The surface this binder covered, on a cell wall protein from Arthrobacter, was made mostly of loops. A long stretch rich in threonine and glycine ran along it, accompanied by a short piece of helix and a few strand residues. The binder was a minibinder of 65 residues.

The target sequence was: MPSSSVSASSLDSEISPHAKGTTLKFECNNPIGAGLTAADLGAGTEKPGVPEVLYINTTSTGTGPNQWGDGVTSDGLQFQKMGLVMKAGTAFTLSVPTEKRGRTKIGWSNSGYTLADELVIPGCTSAQANANWIVYPGGFWLKEPGGVPLEATTDQTTQTIYSPIGKTCS

The starting design was: MRYDPDKQTLTFIDLDGNERVAISINGNLRITSEDITGLEIKPDFVRVTYRQDGEERSALFFYER

Predicted starting complex, target first:
Amino acid sequence: MPSSSVSASSLDSEISPHAKGTTLKFECNNPIGAGLTAADLGAGTEKPGVPEVLYINTTSTGTGPNQWGDGVTSDGLQFQKMGLVMKAGTAFTLSVPTEKRGRTKIGWSNSGYTLADELVIPGCTSAQANANWIVYPGGFWLKEPGGVPLEATTDQTTQTIYSPIGKTCS
Amino acid sequence: MRYDPDKQTLTFIDLDGNERVAISINGNLRITSEDITGLEIKPDFVRVTYRQDGEERSALFFYER
């Protein structure tokens, strides 16, 4: 039973990201939260992250996986909105593990949708001297719910962060 | 105040009487406006307290620019 109204609805969710590539340089110039204190983050530091470097999905409390939602699509992947919180002045790279790049992309920016395998964060600065954490919108591009791995690399370490999207990480 | 679960936006009146719009940047938060039990209004964000699944939770919502 093909229906133009159903097809048109589905097709309207497909978008072209404003920036797309294997490795993108992160754009610091338009955060949604210009600077937060550690107190502002509060229990959000219980979420996936690397202490004193970054946290993913840390602006809310609660347990269990983030709910899967209807997001825009690109390249056969659906966008799942997830905040990125970073320590001001700290450089790091976020990388989708190589074996997952057919099924997972990332994109954080407040300038429009981005889609990449890696983001190189250059140590973004805060305009507010007494607030050390900066927040950007964005998220994951995914084929399906699951525990989503993401590698965070600093000059000292590489650590894998697991984000439960639509399902617990198992 | 009013929460739109499709846009994940909260529209409310601040302490100065101005209408403000704040957004959630985390996931798909499917609650009703009646589930919201509190707002802690700050200059750069609002902390929203809400009931979900029999629990009280909170999240930071950020003002649109």

Every structure here was computed, and so was every verdict on whether a change strengthened, weakened or preserved binding; nothing was measured. Each trial was compared with its parent, the best design up to that point, and every replacement was in the binder.

## Trial 1

We began with Asp6→Ser/Asn26→Asp/Phe45→Ser/Ser58→Thr. Loop residue Asp6 had no steady contact, while Asn26, in another loop, hydrogen-bonded to the target's Thr59. On the binder's strands, Phe45 lay against the target's Asp40, and Ser58 bonded through its backbone to target Thr61.

Under these replacements, predicted binding was far worse. No reliable complex emerged to inspect. Losing the aromatic ring or adding a charge at position 26 might have hurt, but the effects could not be separated.

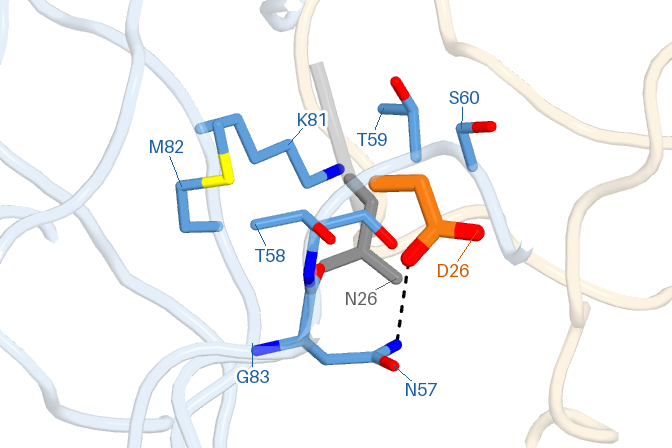
Asn26→Asp near target Asn57, Thr59 and Gly83, with the old side chain gray, the new one orange and the target's residues blue. Only one of the repeated predictions is pictured each time, with dashes for its possible hydrogen bonds; some don't hold up in repeat predictions, and the text doesn't count them.

## Trial 2

Next came Phe45→Lys/Gln52→Asn, on a single strand. Phe45 rested on the target's Asp40, and Gln52 only grazed its Gln67.

Due to this pair, the modelled interaction was severely undermined, and the binder's position became uncertain. You might have expected lysine to pair with the aspartate, but any such attraction was evidently insufficient. Perhaps the ring's broad surface mattered more, although position 52 had changed too.

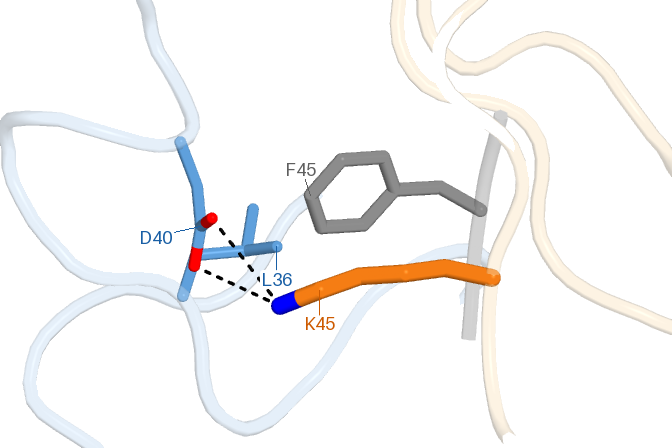
Phe45→Lys beside target Leu36 and Asp40.

## Trial 3

Here the replacement was Ile25→Pro. This loop isoleucine packed against the target's Ile32 and Gly83 and shared a backbone hydrogen bond with the latter.

Under this variant, interaction with the target was predicted to be strongly disfavoured, with no dependable pose. Proline restricts the backbone, and the loop as it stood in this parent may have been unable to accommodate that.

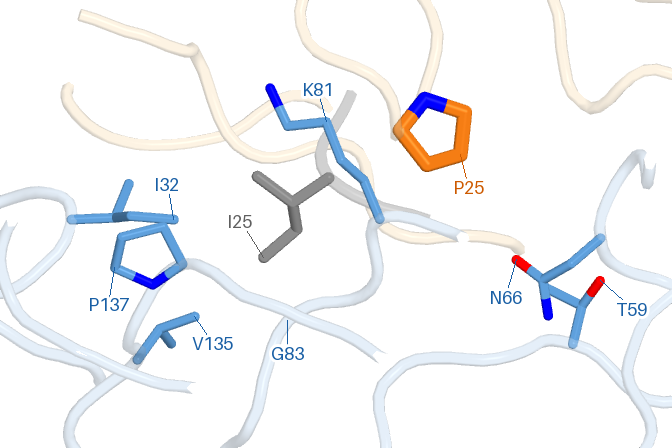
Ile25→Pro with target Ile32, Gly83 and Val135.

## Trial 4

We turned to Ala59→Lys, in the binder's last strand, where the small alanine sat against the target's Ser60.

Under this replacement, computed binding was far worse, and the binder could not be placed with confidence. A long, charged side chain probably fitted poorly so close to the target's uncharged loop.

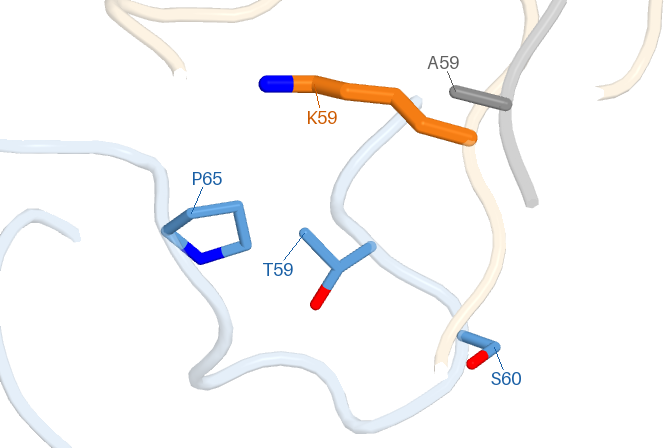
Ala59→Lys near target Thr59, Ser60 and Pro65.

## Trial 5

This trial combined Gln8→Glu/Gly27→Asn/Ser58→Thr/Ala59→Thr. Gln8, on a strand, brushed the target's Lys81, and loop residue Gly27 bonded to that lysine backbone to backbone. Ser58 and Ala59 met target Thr61 and Ser60, respectively.

Due to these replacements, the predicted interaction was reinforced, and all were carried forward. Glu8 formed a salt bridge with Lys81. Asn27 kept the backbone bond, while its side chain hydrogen-bonded to target Gln80 and the backbones of Gln67 and Lys81. The binder's Thr58 still bonded to Thr61, and its Thr59 lightly touched the target's own Thr59.

The charge pair and the new amide looked the likeliest contributors, though neither was tested alone. Notice that Ser58→Thr had also appeared in trial 1: a group's fate says little about each member.

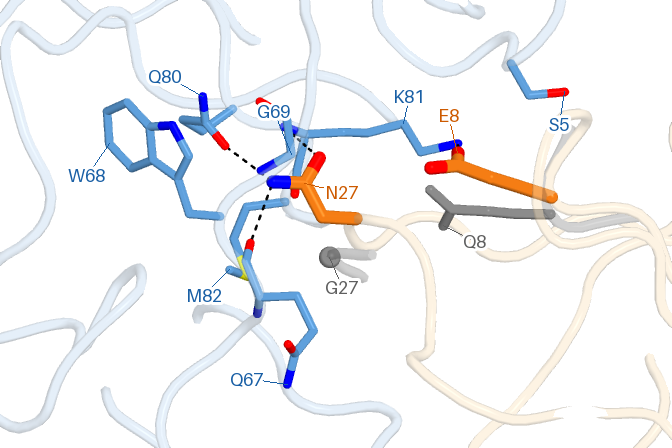
Gly27→Asn and Gln8→Glu with target Gln67, Gln80 and Lys81.

## Trial 6

On the new parent came Asp6→Glu/Glu8→Lys/Ile25→Glu/Leu60→Met. Asp6 had no lasting partner, and Glu8 paired with the target's Lys81. Ile25 packed on target Ile32 and Gly83, while Leu60, in the last strand, skimmed Leu36 and Asp40.

Under this variant, the modelled interaction was heavily disfavoured, and no trustworthy arrangement was found. Two suspects stood out: a lysine facing another lysine, and a carboxylate placed against a hydrophobic patch.

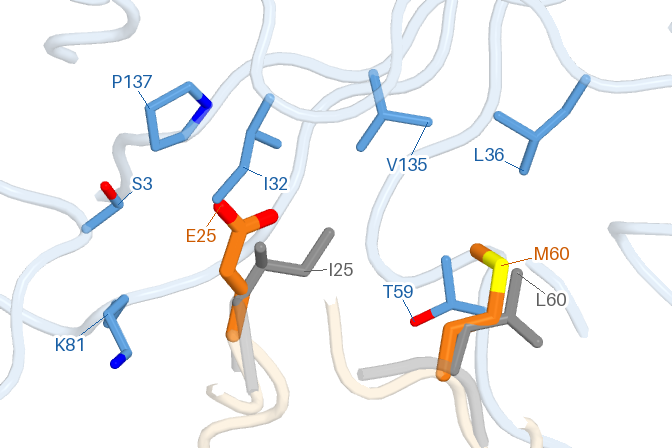
Ile25→Glu and Leu60→Met, laid onto the parent's pose, near target Ile32, Leu36 and Val135.

## Trial 7

Then came Glu55→Tyr, in the last strand. The glutamate hydrogen-bonded to the target's Thr63.

Under this replacement, predicted binding was essentially unaffected, and the parent stayed. Tyrosine gave up that bond and leaned on target Gly64, while the binder's Gln52 gained a bond to Gln67. These exchanges may simply have balanced out.

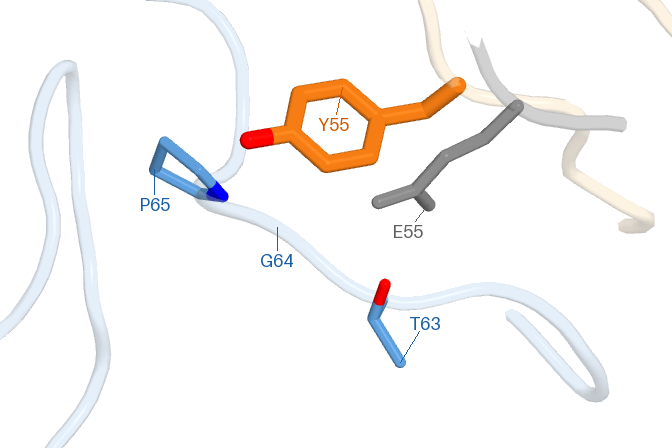
Glu55→Tyr by target Thr63, Gly64 and Pro65, with the old binder laid onto the new pose.

## Trial 8

The next pair was Ile23→Ala/Ser24→Met. Ile23, on a strand, packed against the target's Ile32, and Ser24, in the adjoining loop, used its backbone to bond to Lys81.

Due to this pair, the computed interaction was undermined. Met24 preserved the backbone bond, but Ala23 made no steady contact, and the binder's Ile25 lost its bond to Met82 and its packing on Gly83. Reduced hydrophobic cover of Ile32 was a plausible cause, though the methionine could have contributed.

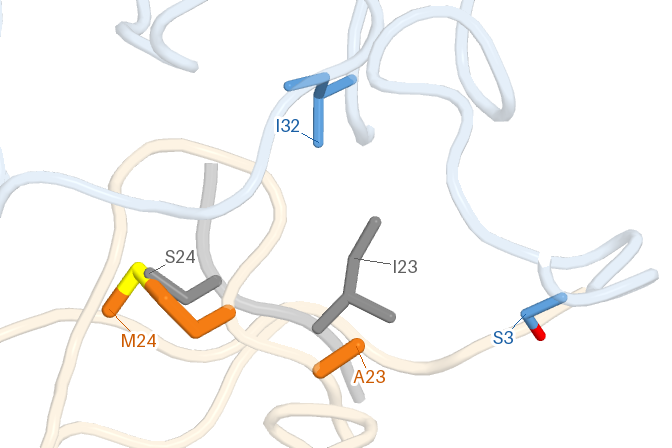
Ser24→Met and Ile23→Ala with target Ser3 and Ile32.

## Trial 9

Ile25→Pro came up again, now on the parent from trial 5. Here the isoleucine packed on target Ile32 and Gly83, with backbone bonds to Met82 and Gly83.

Under this variant, interaction with the target was predicted to be favoured, and the proline was kept. It retained those backbone bonds and nestled against target Thr58, Gly83 and Val135.

So why the reversal from trial 3? Only the replacements from trial 5 distinguished the two parents. They may have settled the loop into a shape that proline could stabilise, although the contacts did not establish that.

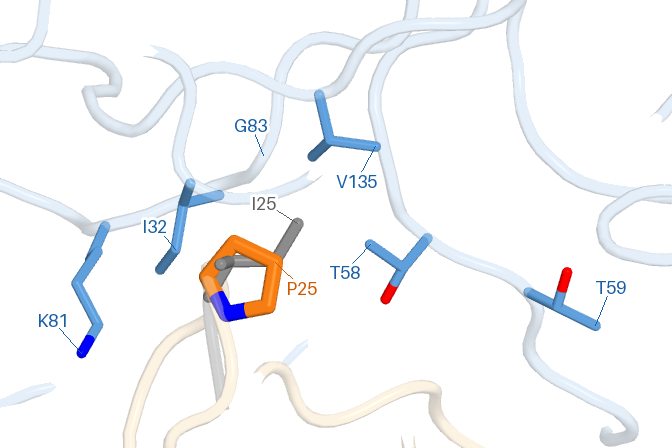
Ile25→Pro among target Ile32, Thr58, Gly83 and Val135.

## Trial 10

Further along that loop came Asn28→Met/Leu29→Arg. Both original residues made only glancing contact with the target's Gln67.

Under these replacements, modelled binding was better, and both joined the parent. Met28 remained peripheral, but the backbones of Arg29 and its neighbour Arg30 now hydrogen-bonded to Gln67. Because these were backbone bonds, I would suspect a better-positioned loop rather than a direct effect of arginine's charge.

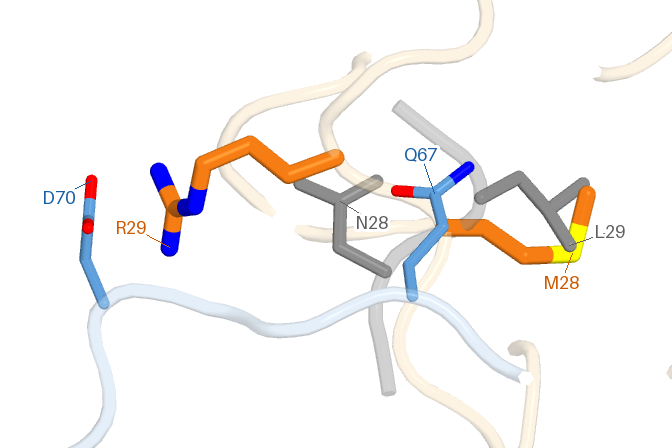
Leu29→Arg and Asn28→Met near target Gln67 and Asp70, with the old binder laid onto the new pose.

## Trial 11

This set was Asn26→Gln/Phe45→Arg/Thr58→Tyr/Phe62→Ser. Asn26 hydrogen-bonded to target Asn57, Thr58 and Gly83, and the binder's Thr58 to Ser60 and Thr61. Phe45 covered target Leu36 and Asp40, while Phe62, in the last strand, covered Ile32, Gly33, Leu36 and Val135.

Due to these replacements, the predicted interaction was badly undermined, leaving no credible pose. Both phenylalanine rings had been removed from the hydrophobic patch, and two compact polar residues had grown. Any of these changes might have been responsible.

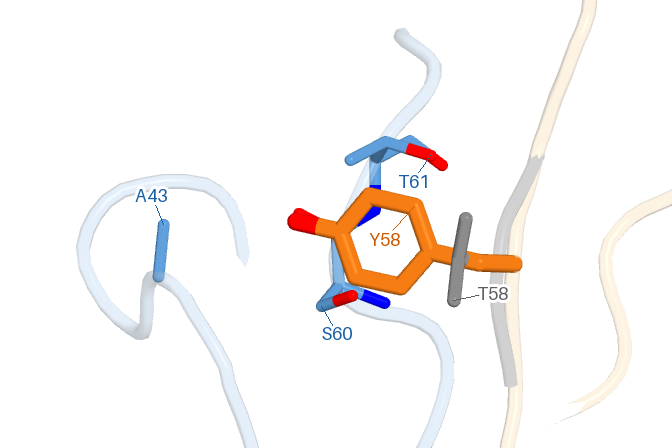
Thr58→Tyr, laid onto the parent's pose, beside target Ser60 and Thr61.

## Trial 12

Gln52→Phe was tried alone. In this parent, the glutamine hydrogen-bonded to the target's Pro65 backbone and to Gln67, against which it also packed.

Under this variant, the computed interaction was about unchanged, so the parent was retained. The ring still lay on Gln67 but could not make the hydrogen bonds. Apparently those bonds were dispensable, or the packing compensated.

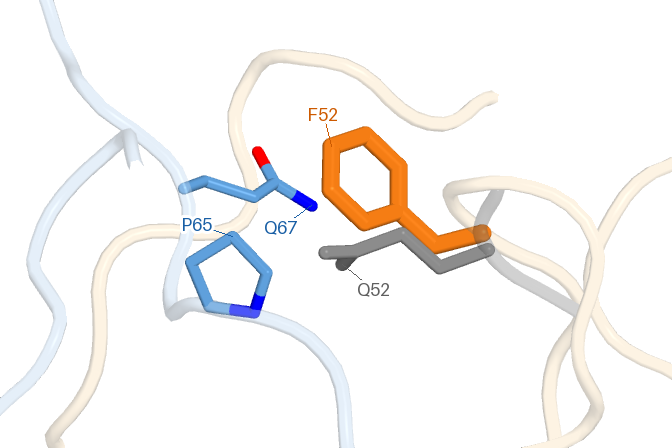
Gln52→Phe with target Pro65 and Gln67.

## Trial 13

Another single replacement was Phe62→Ile. The ring spanned the target's Ile32, Gly33, Leu36 and Val135.

Under this replacement, predicted binding was worse. Isoleucine reached only Ile32, and the binder's Leu60 lost its contact with Leu41. Both side chains are hydrophobic, so this patch seemed to require breadth and reach as well.

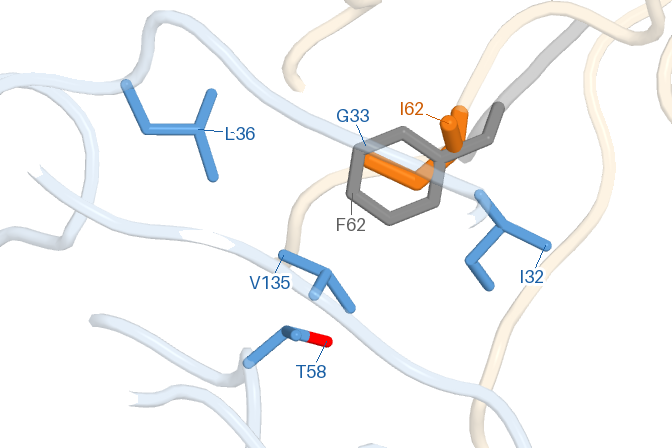
Phe62→Ile against target Ile32, Gly33, Leu36 and Val135.

## Trial 14

With Glu8→Pro/Asn27→Tyr, we returned to the region around the target's Lys81. Glu8 formed the salt bridge there, and Asn27 hydrogen-bonded to Gln67, Gln80 and Lys81.

Due to this pair, the modelled interaction was undermined. Pro8 hardly reached the lysine. Tyr27 kept the backbone bond and packed on target Gly71, Gln80 and Lys81, but the side-chain hydrogen bonds were gone. Bulk seemed a poor substitute for these polar contacts, though proline might also have disturbed its strand.

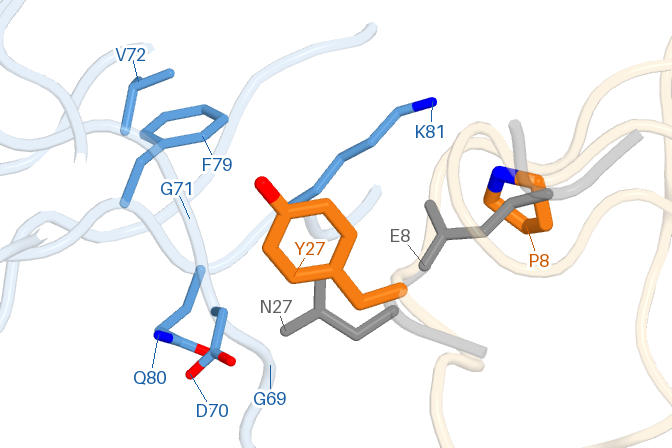
Asn27→Tyr and Glu8→Pro near target Gly71, Gln80 and Lys81.

## Trial 15

Next was Arg29→Lys/Gln52→Arg/Phe62→Lys/Arg65→Met. Arg29 and Gln52 both bonded to the target's Gln67, Phe62 covered the patch around Ile32, and the terminal Arg65 bonded to the backbone of Pro31.

Under this variant, interaction with the target was predicted to be sharply disfavoured, and no convincing complex formed. Given trial 13, a charged lysine in place of Phe62 was the natural suspect, but it was not isolated.

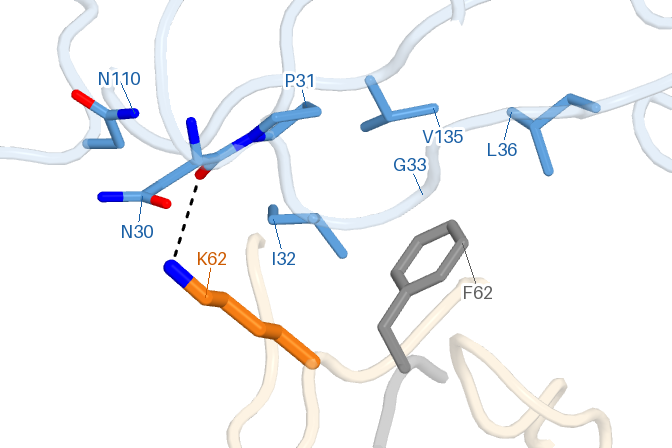
Phe62→Lys with target Ile32, Gly33, Leu36 and Val135.

## Trial 16

In Gln52→Leu/Arg57→Leu, both original residues bonded to the backbone of the target's Pro65. Gln52 also engaged Gln67, while Arg57, in the last strand, bonded to Gly64 and packed on it and Thr59.

Under these replacements, computed binding was worse. Leu52 rested on Gln67 and Leu57 on Gly62, without hydrogen bonds, and the binder's Thr59 lost its bonds to the target's backbone. Since position 52 had tolerated phenylalanine, losing the arginine seemed the likelier cause.

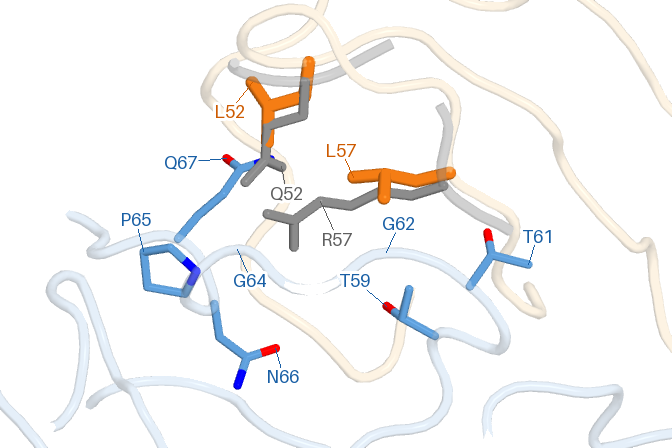
Arg57→Leu and Gln52→Leu along target Gly62, Gly64, Pro65 and Gln67.

## What this target wanted

The best design came from trial 10 and carried Gln8→Glu/Ile25→Pro/Gly27→Asn/Asn28→Met/Leu29→Arg/Ser58→Thr/Ala59→Thr. Its interface was confidently modelled, and its predicted binding was far better than the starting design's.

Its sequence was: MRYDPDKETLTFIDLDGNERVAISPNNMRRITSEDITGLEIKPDFVRVTYRQDGEERTTLFFYER

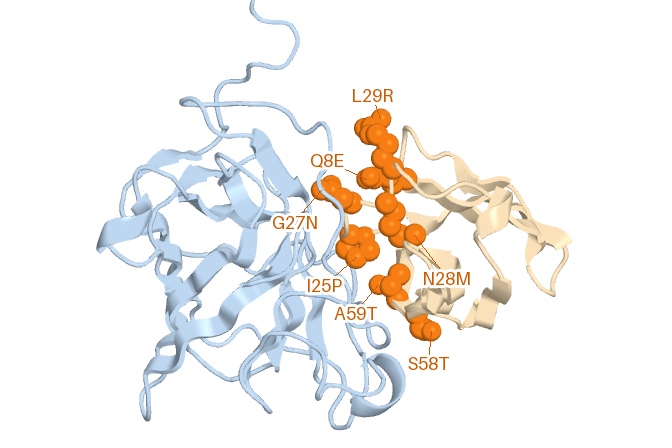
The final complex, with the target pale blue, the binder pale orange and side chains that differ from the start as orange spheres.

The predictions favoured broad hydrophobic cover of the target's Ile32, Leu36 and Val135 patch. The clearest case was the binder's Phe62, with Ile23 and Phe45 supported only by combined replacements.

Around the target's Gln67, Gln80 and Lys81, they favoured an acid at binder position 8, a compact amide at 27, and a loop offering backbone hydrogen bonds. Proline suited position 25, but only after the replacements of trial 5.

Along the target's threonine and glycine loop, the preferred design used small polar residues at binder positions 26, 58 and 59, and an arginine reaching the backbone from 57. Positions 52 and 55 each accepted an aromatic ring without gain.

The predictions argued against shrinking or charging the hydrophobic contacts, putting lysine at 59, and giving up the polar partners of Lys81. They also cautioned against assuming that a replacement would behave the same way in a different parent.